Interviewer: The target is methylated-DNA--protein-cysteine methyltransferase from Methanocaldococcus jannaschii: MIIQIEEYFIGMIFKGNQLVRNTIPLRREEIFNFMDGEVVSNPEDEHLKVAEIILKLYFAEIDDKKVRELISYKLEVPEFTKKVLDIVKDIEFGKTLTYGDIAKKLNTSPRAVGMALKRNPLPLIIPCHRVVAKNSLGGYSYGLDKKKFILERERLNMVSFKFNKVY

The starting nanobody, numbered sequentially along its chain, is: DVQLVESGGGLVQAGGSLRLSCAASGFILSDYYMYWGRQAPGKGREWVSGISDSDDMKMYASSVKGRFTISRDNAKNTLYLQMNNLKPEDTALYYCARYDLQPYSDSLYWGQGTQVTVSS

All structures and binding effects here are computed predictions, not experimental measurements.

The binder's Tyr99, in CDR3, rests against target Met158, Val159 and Lys162. What does Tyr99Leu do?

Designer: It probably ranks worse, so the start remains the baseline. Leucine keeps only Val159 of those partners, suggesting that it covers too little of the patch in this setting.

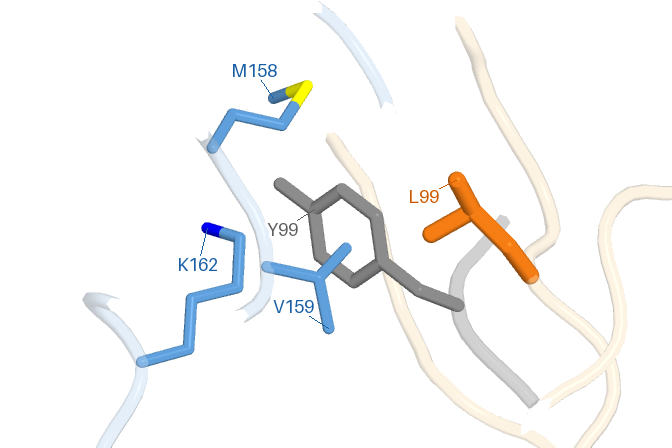
Tyr99Leu is shown by target Met158, Val159 and Lys162, with the old side chain gray, the new one orange and target residues blue. The close-ups each come from a single predicted structure, whose polar contacts are dashed; the text goes by what most predictions agree on, which may be fewer bonds.

Interviewer: Asp55 in CDR2 has no stable contact with the target. How does Asp55Leu fare?

Designer: It is predicted to be very damaging and is dropped. No reliable bound structure emerges, and the contacts do not explain why.

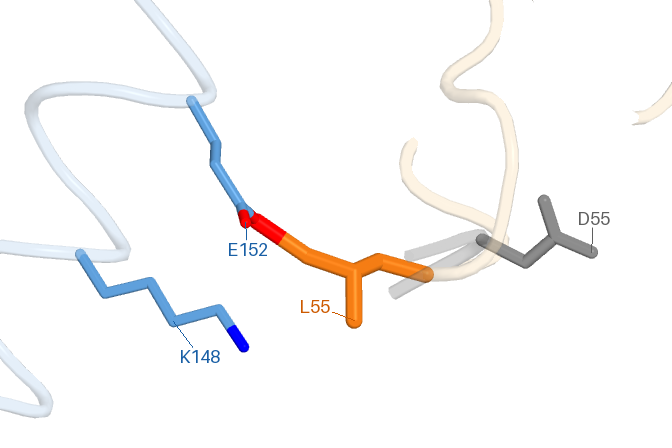
Asp55Leu is shown with target Lys148 and Glu152.

Interviewer: And Ile51Tyr, where the CDR2 isoleucine only grazes target Leu156?

Designer: That candidate ranks far worse, with no dependable placement on the target. The larger ring may disturb the nanobody's own packing beneath the loop.

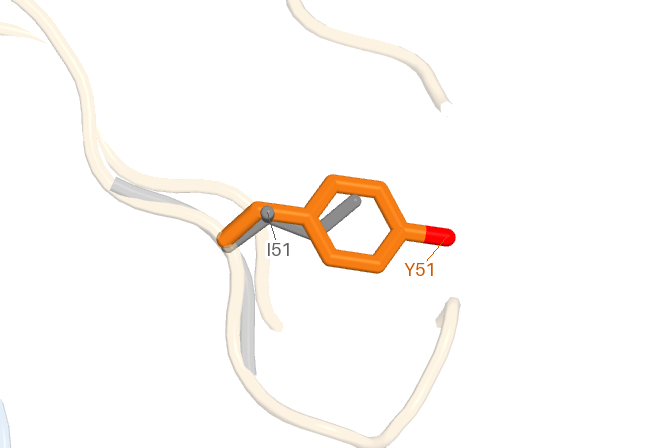
Ile51Tyr is shown with the old binder laid onto the new pose and no target residue close enough to draw.

Interviewer: Tyr33 in CDR1 lies against target Glu152, Arg155 and Leu156. What about Tyr33Glu?

Designer: Predicted affinity decreases sharply, and the binding mode becomes uncertain. Glutamate likely gives up a broad packing surface while bringing negative charge close to target Glu152.

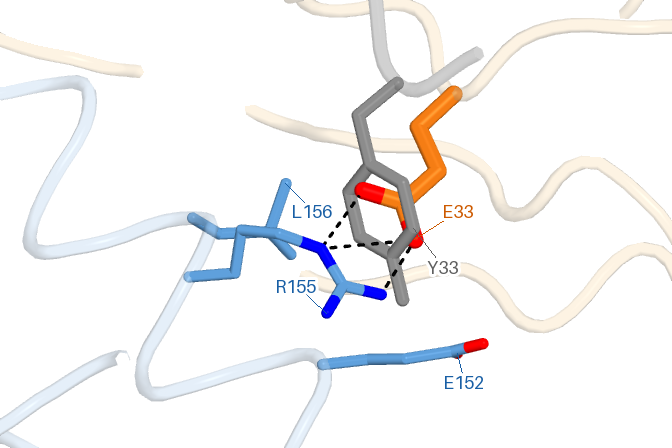
Tyr33Glu is shown with target Glu152, Arg155 and Leu156.

Interviewer: Asp106 in CDR3 forms a salt bridge with target Lys95. What follows from Asp106Gln?

Designer: It ranks worse, so aspartate stays. The complex is not confidently modelled, but neutral glutamine cannot form that salt bridge and may offer nothing in its place.

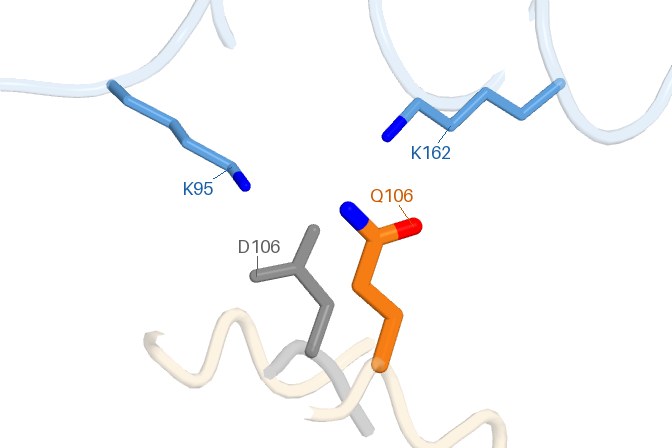
Asp106Gln is shown with target Lys95 and Lys162.

Interviewer: Next is Asp55Leu+Asp56Gly+Met57Leu+Gln102Asn. Binder Asp56 pairs with target Lys148, and binder Met57 touches target Phe149, Glu152, Arg153 and Leu156. The other two have no steady partners. What happens?

Designer: The combination is predicted to be advantageous and becomes the baseline. Binder Leu55 settles against target Lys148, Phe149 and Glu152, with a backbone hydrogen bond to that glutamate. Binder Leu57 covers target Phe149, Glu152 and Arg153, while binder Gly56 gives up the salt bridge and Asn102 stays unengaged.

Since Asp55Leu alone is damaging, its effect depends on the accompanying changes. Glycine may let the loop turn both leucines toward the target helix, but no single mutation can take the credit.

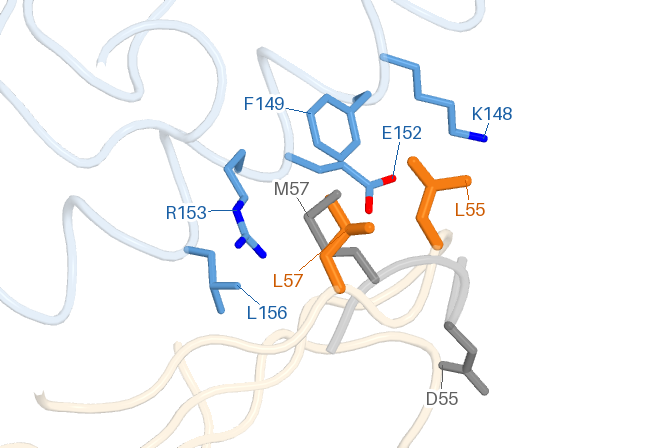
Asp55Leu+Met57Leu is shown with target Lys148, Phe149, Glu152, Arg153 and Leu156.

Interviewer: What about Ser54Val+Leu55Thr+Lys58Thr+Met59Ala? Besides replacing that leucine, it changes a serine hydrogen-bonded to target Lys148, a lysine whose backbone bonds to target Arg153, and a methionine touching target Leu156 and Asn157.

Designer: This candidate ranks far worse and has no convincing bound arrangement. Losing a hydrogen-bonding hydroxyl and two sizeable hydrophobic side chains probably strips too much from CDR2, though their shares cannot be separated.

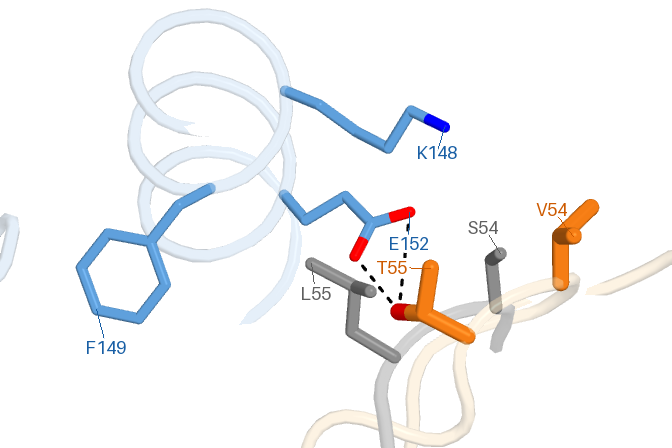
Ser54Val+Leu55Thr is shown with target Lys148, Phe149 and Glu152.

Interviewer: And Lys58Glu alone, at the position whose backbone bonds to target Arg153?

Designer: Predicted affinity increases, and the mutation is carried forward. The backbone bond persists and no new contact appears. A negative side chain plausibly suits the neighbourhood of that arginine better than a positive one, even without a salt bridge.

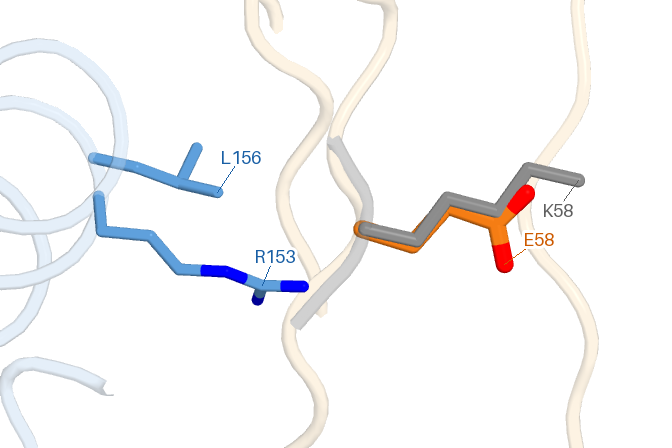
Lys58Glu is shown with target Arg153 and Leu156.

Interviewer: Binder Leu55 sits against target Lys148, Phe149 and Glu152. How does Leu55Glu rank?

Designer: Far worse, with no trustworthy model of the complex. Although glutamate could in principle pair with the lysine, it probably matches the phenylalanine poorly and is repelled by the target's own glutamate.

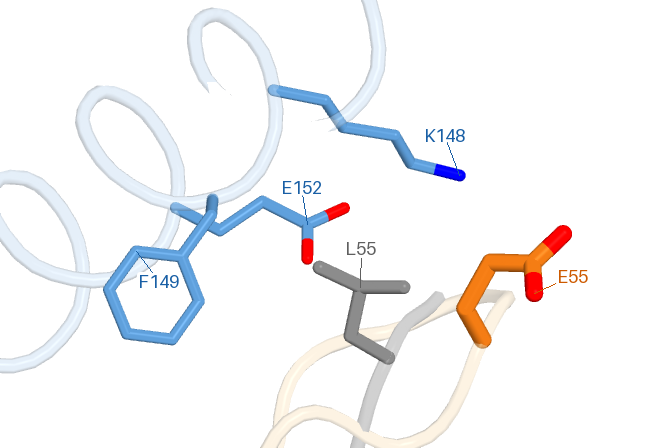
Leu55Glu is shown with target Lys148, Phe149 and Glu152.

Interviewer: Tyr33Asp+Ser54Val+Leu55Glu+Tyr99Leu spans all three loops. The first three positions meet the target between Lys148 and Leu156, while binder Tyr99 now touches target Arg155, Met158 and Val159. What is the result?

Designer: The set is predicted to be severely damaging, leaving the binder without a clear placement. Leu55Glu and an acid at binder position 33 are each damaging separately, so both are plausible causes. Little can be concluded about the other two mutations.

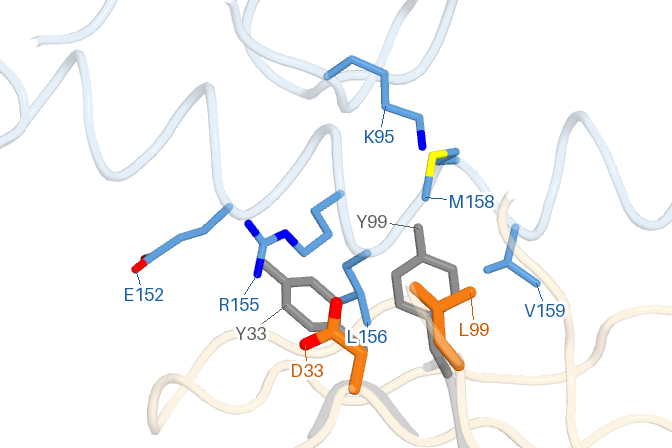
Tyr33Asp+Tyr99Leu is shown with target Lys95, Glu152, Arg155, Leu156, Met158 and Val159.

Interviewer: Leu55Ile puts an isomer in place of the leucine facing target Lys148, Phe149 and Glu152. What does that do?

Designer: Predicted affinity decreases greatly, so leucine stays. There is no reliable pose to inspect, but hydrophobicity alone seems insufficient. Isoleucine branches next to the backbone, which may interfere with this turn and its hydrogen bond to target Glu152.

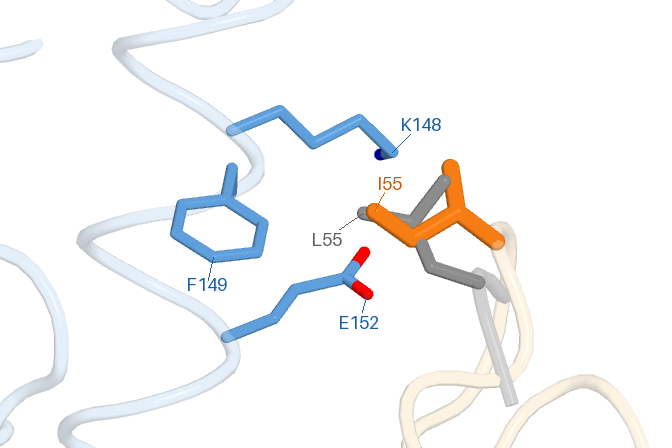
Leu55Ile is shown with target Lys148, Phe149 and Glu152.

Interviewer: How does Tyr99Leu fare on the present baseline, where the tyrosine contacts target Arg155, Met158 and Val159?

Designer: Here it ranks better and is kept. The leucine meets target Met158 and Phe163. The binder's framework Trp47 trades contacts, including target Ser160 and Phe163, for packing and a hydrogen bond to the backbone of target Val159. The same mutation probably ranks worse on the starting design, so the altered CDR2 may seat the binder in a way that suits a smaller side chain.

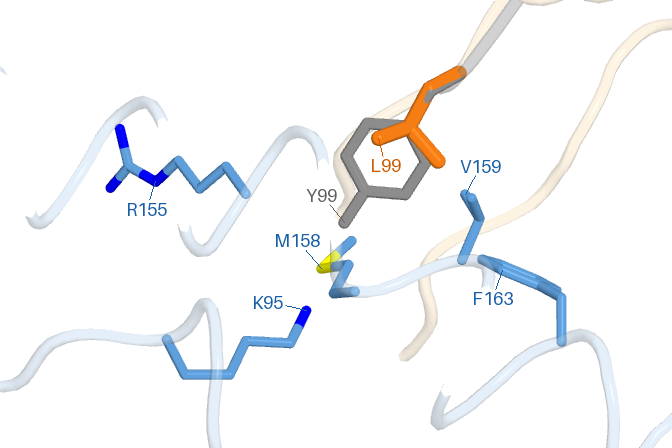
Tyr99Leu is shown with target Lys95, Arg155, Met158, Val159 and Phe163.

Interviewer: Consider Asp53Gly+Ser54Gly+Glu58Thr+Met59Ala. On the target, the aspartate lies near Glu152, the serine bonds to Lys148 and Glu152, the glutamate's backbone bonds to Arg153, and the methionine touches Leu156, Asn157 and Val159. How does it compare?

Designer: It ranks worse, and the baseline stands. Both glycines merely brush target Glu152, threonine preserves the backbone bond, and alanine reaches only target Leu156. The lost hydrogen bonds and packing likely outweigh any relief from charge repulsion.

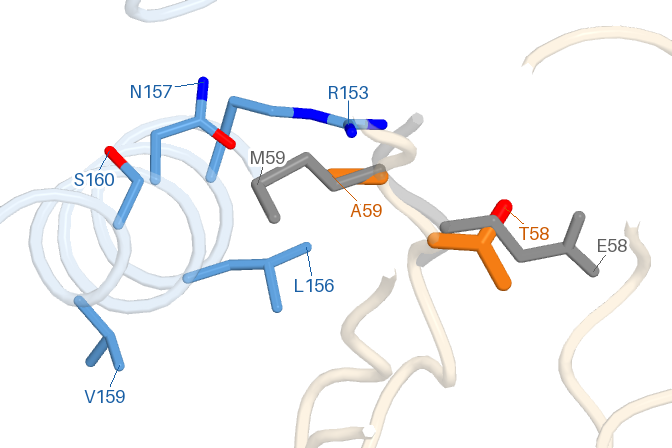
Glu58Thr+Met59Ala is shown with target Arg153, Leu156, Asn157, Val159 and Ser160.

Interviewer: What about Glu58Lys, restoring lysine where the backbone bonds to target Arg153?

Designer: The reversal is predicted to be strongly damaging, so glutamate stays. Lysine loses the bond and only skims target Arg153 and Leu156. That again suggests positive charge is unwelcome beside this arginine.

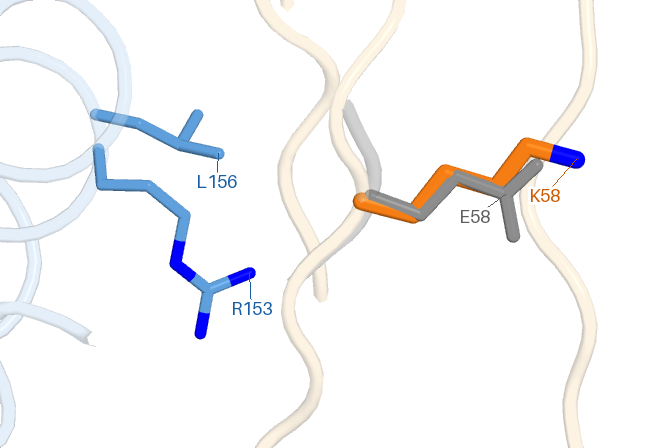
Glu58Lys is shown with target Arg153 and Leu156.

Interviewer: In Gly50Trp+Ser52His+Gly56Asn+Glu58Phe, the old glycines lightly touch target Leu156 and Glu152, respectively. The serine contacts both, hydrogen-bonding to the latter, and the glutamate has its backbone bond to target Arg153. What happens?

Designer: Predicted affinity decreases steeply, and no credible complex forms in the model. Every replacement is larger, so crowding against the helix is a reasonable guess, though no one mutation can be blamed.

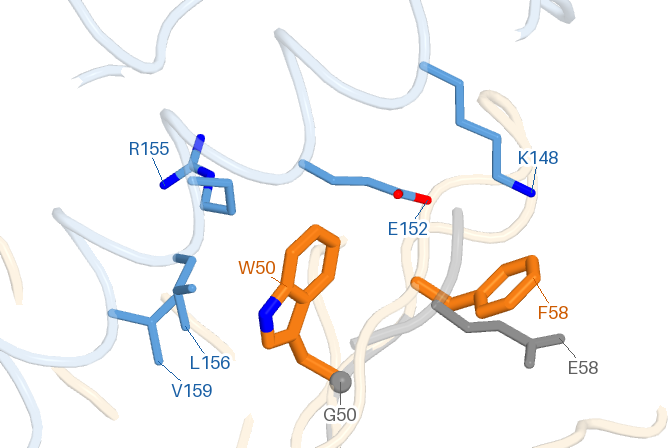
Gly50Trp+Glu58Phe is shown with target Lys148, Glu152, Arg155, Leu156 and Val159, the old binder laid onto the new pose.

Interviewer: Binder Asp53 lies close to another acid, target Glu152. What does Asp53Pro do?

Designer: It ranks slightly better and becomes the baseline. Proline hardly touches that glutamate, while the backbones of binder Asp100 and Asn102 gain hydrogen bonds to target Arg155. Removing the repulsion probably helps, and proline may also steady the loop.

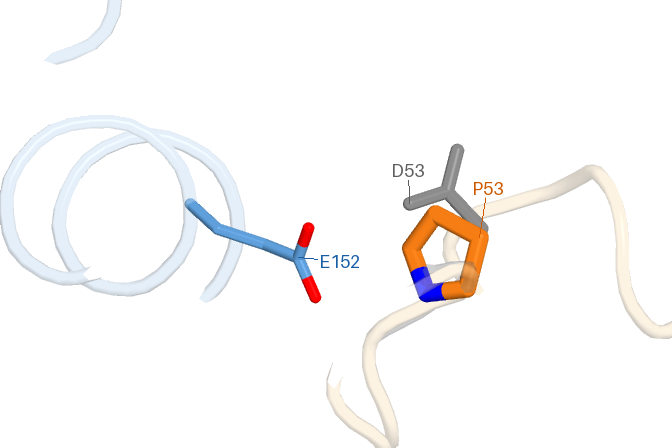
Asp53Pro is shown with target Glu152.

Interviewer: Binder Asp106 now forms salt bridges with target Lys95 and Lys162 and leans on target Met158. What about Asp106Pro?

Designer: It is predicted to be tolerated, ranking about the same, and is not adopted. Proline loses both salt bridges but lies against target Met158 and Lys162. That packing, with new hydrogen bonds from the binder's framework, may compensate.

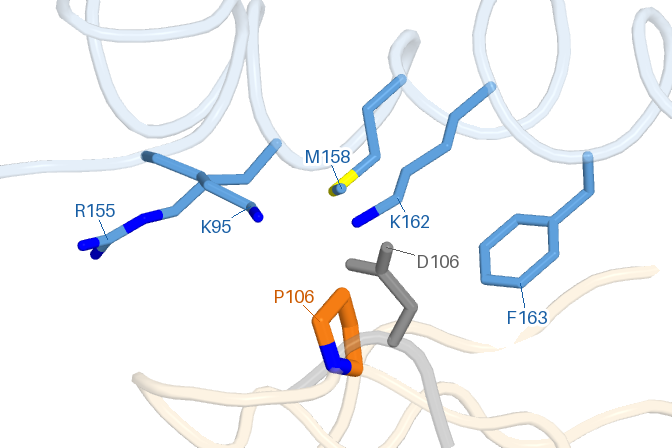
Asp106Pro is shown with target Lys95, Arg155, Met158, Lys162 and Phe163.

Interviewer: Which design is best overall?

Designer: The one carrying Asp53Pro+Asp55Leu+Asp56Gly+Met57Leu+Lys58Glu+Tyr99Leu+Gln102Asn. It ranks far better than the start, and its interface is confidently predicted.

Its sequence is: DVQLVESGGGLVQAGGSLRLSCAASGFILSDYYMYWGRQAPGKGREWVSGISPSLGLEMYASSVKGRFTISRDNAKNTLYLQMNNLKPEDTALYYCARLDLNPYSDSLYWGQGTQVTVSS

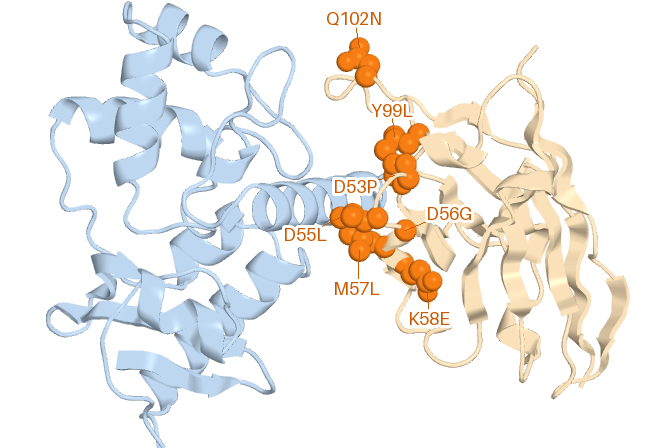
The whole final complex is shown with the target pale blue, the binder pale orange and side chains that differ from the start as orange spheres.

Interviewer: What does this target want from a binder?

Designer: The predictions favor close hydrophobic packing, edged with hydrogen bonds, along the target helix from Lys148 to Phe163. At one end, binder Leu55 and Leu57, with Gly56 between them, cover target Phe149. Binder Ser52 and Ser54 supply small hydroxyl groups for target Glu152 and Lys148, and an acid at binder position 58 is preferred to lysine near target Arg153.

In the middle, binder Tyr33, Tyr35 and Met59 place large side chains around target Leu156, while the CDR3 backbone bonds to target Arg155. Farther along, binder Trp47, Leu99 and Leu108 cover target Met158, Val159 and Phe163. Binder Asp106 pairs with the nearby target lysines, although proline is tolerated there.

The predictions disfavor acids facing target Glu152, isoleucine in place of binder Leu55, and wholesale trimming or enlargement of CDR2 side chains. They favor leucine at binder positions 55 and 99 only alongside other changes, so a mutation is best judged again once its surroundings differ.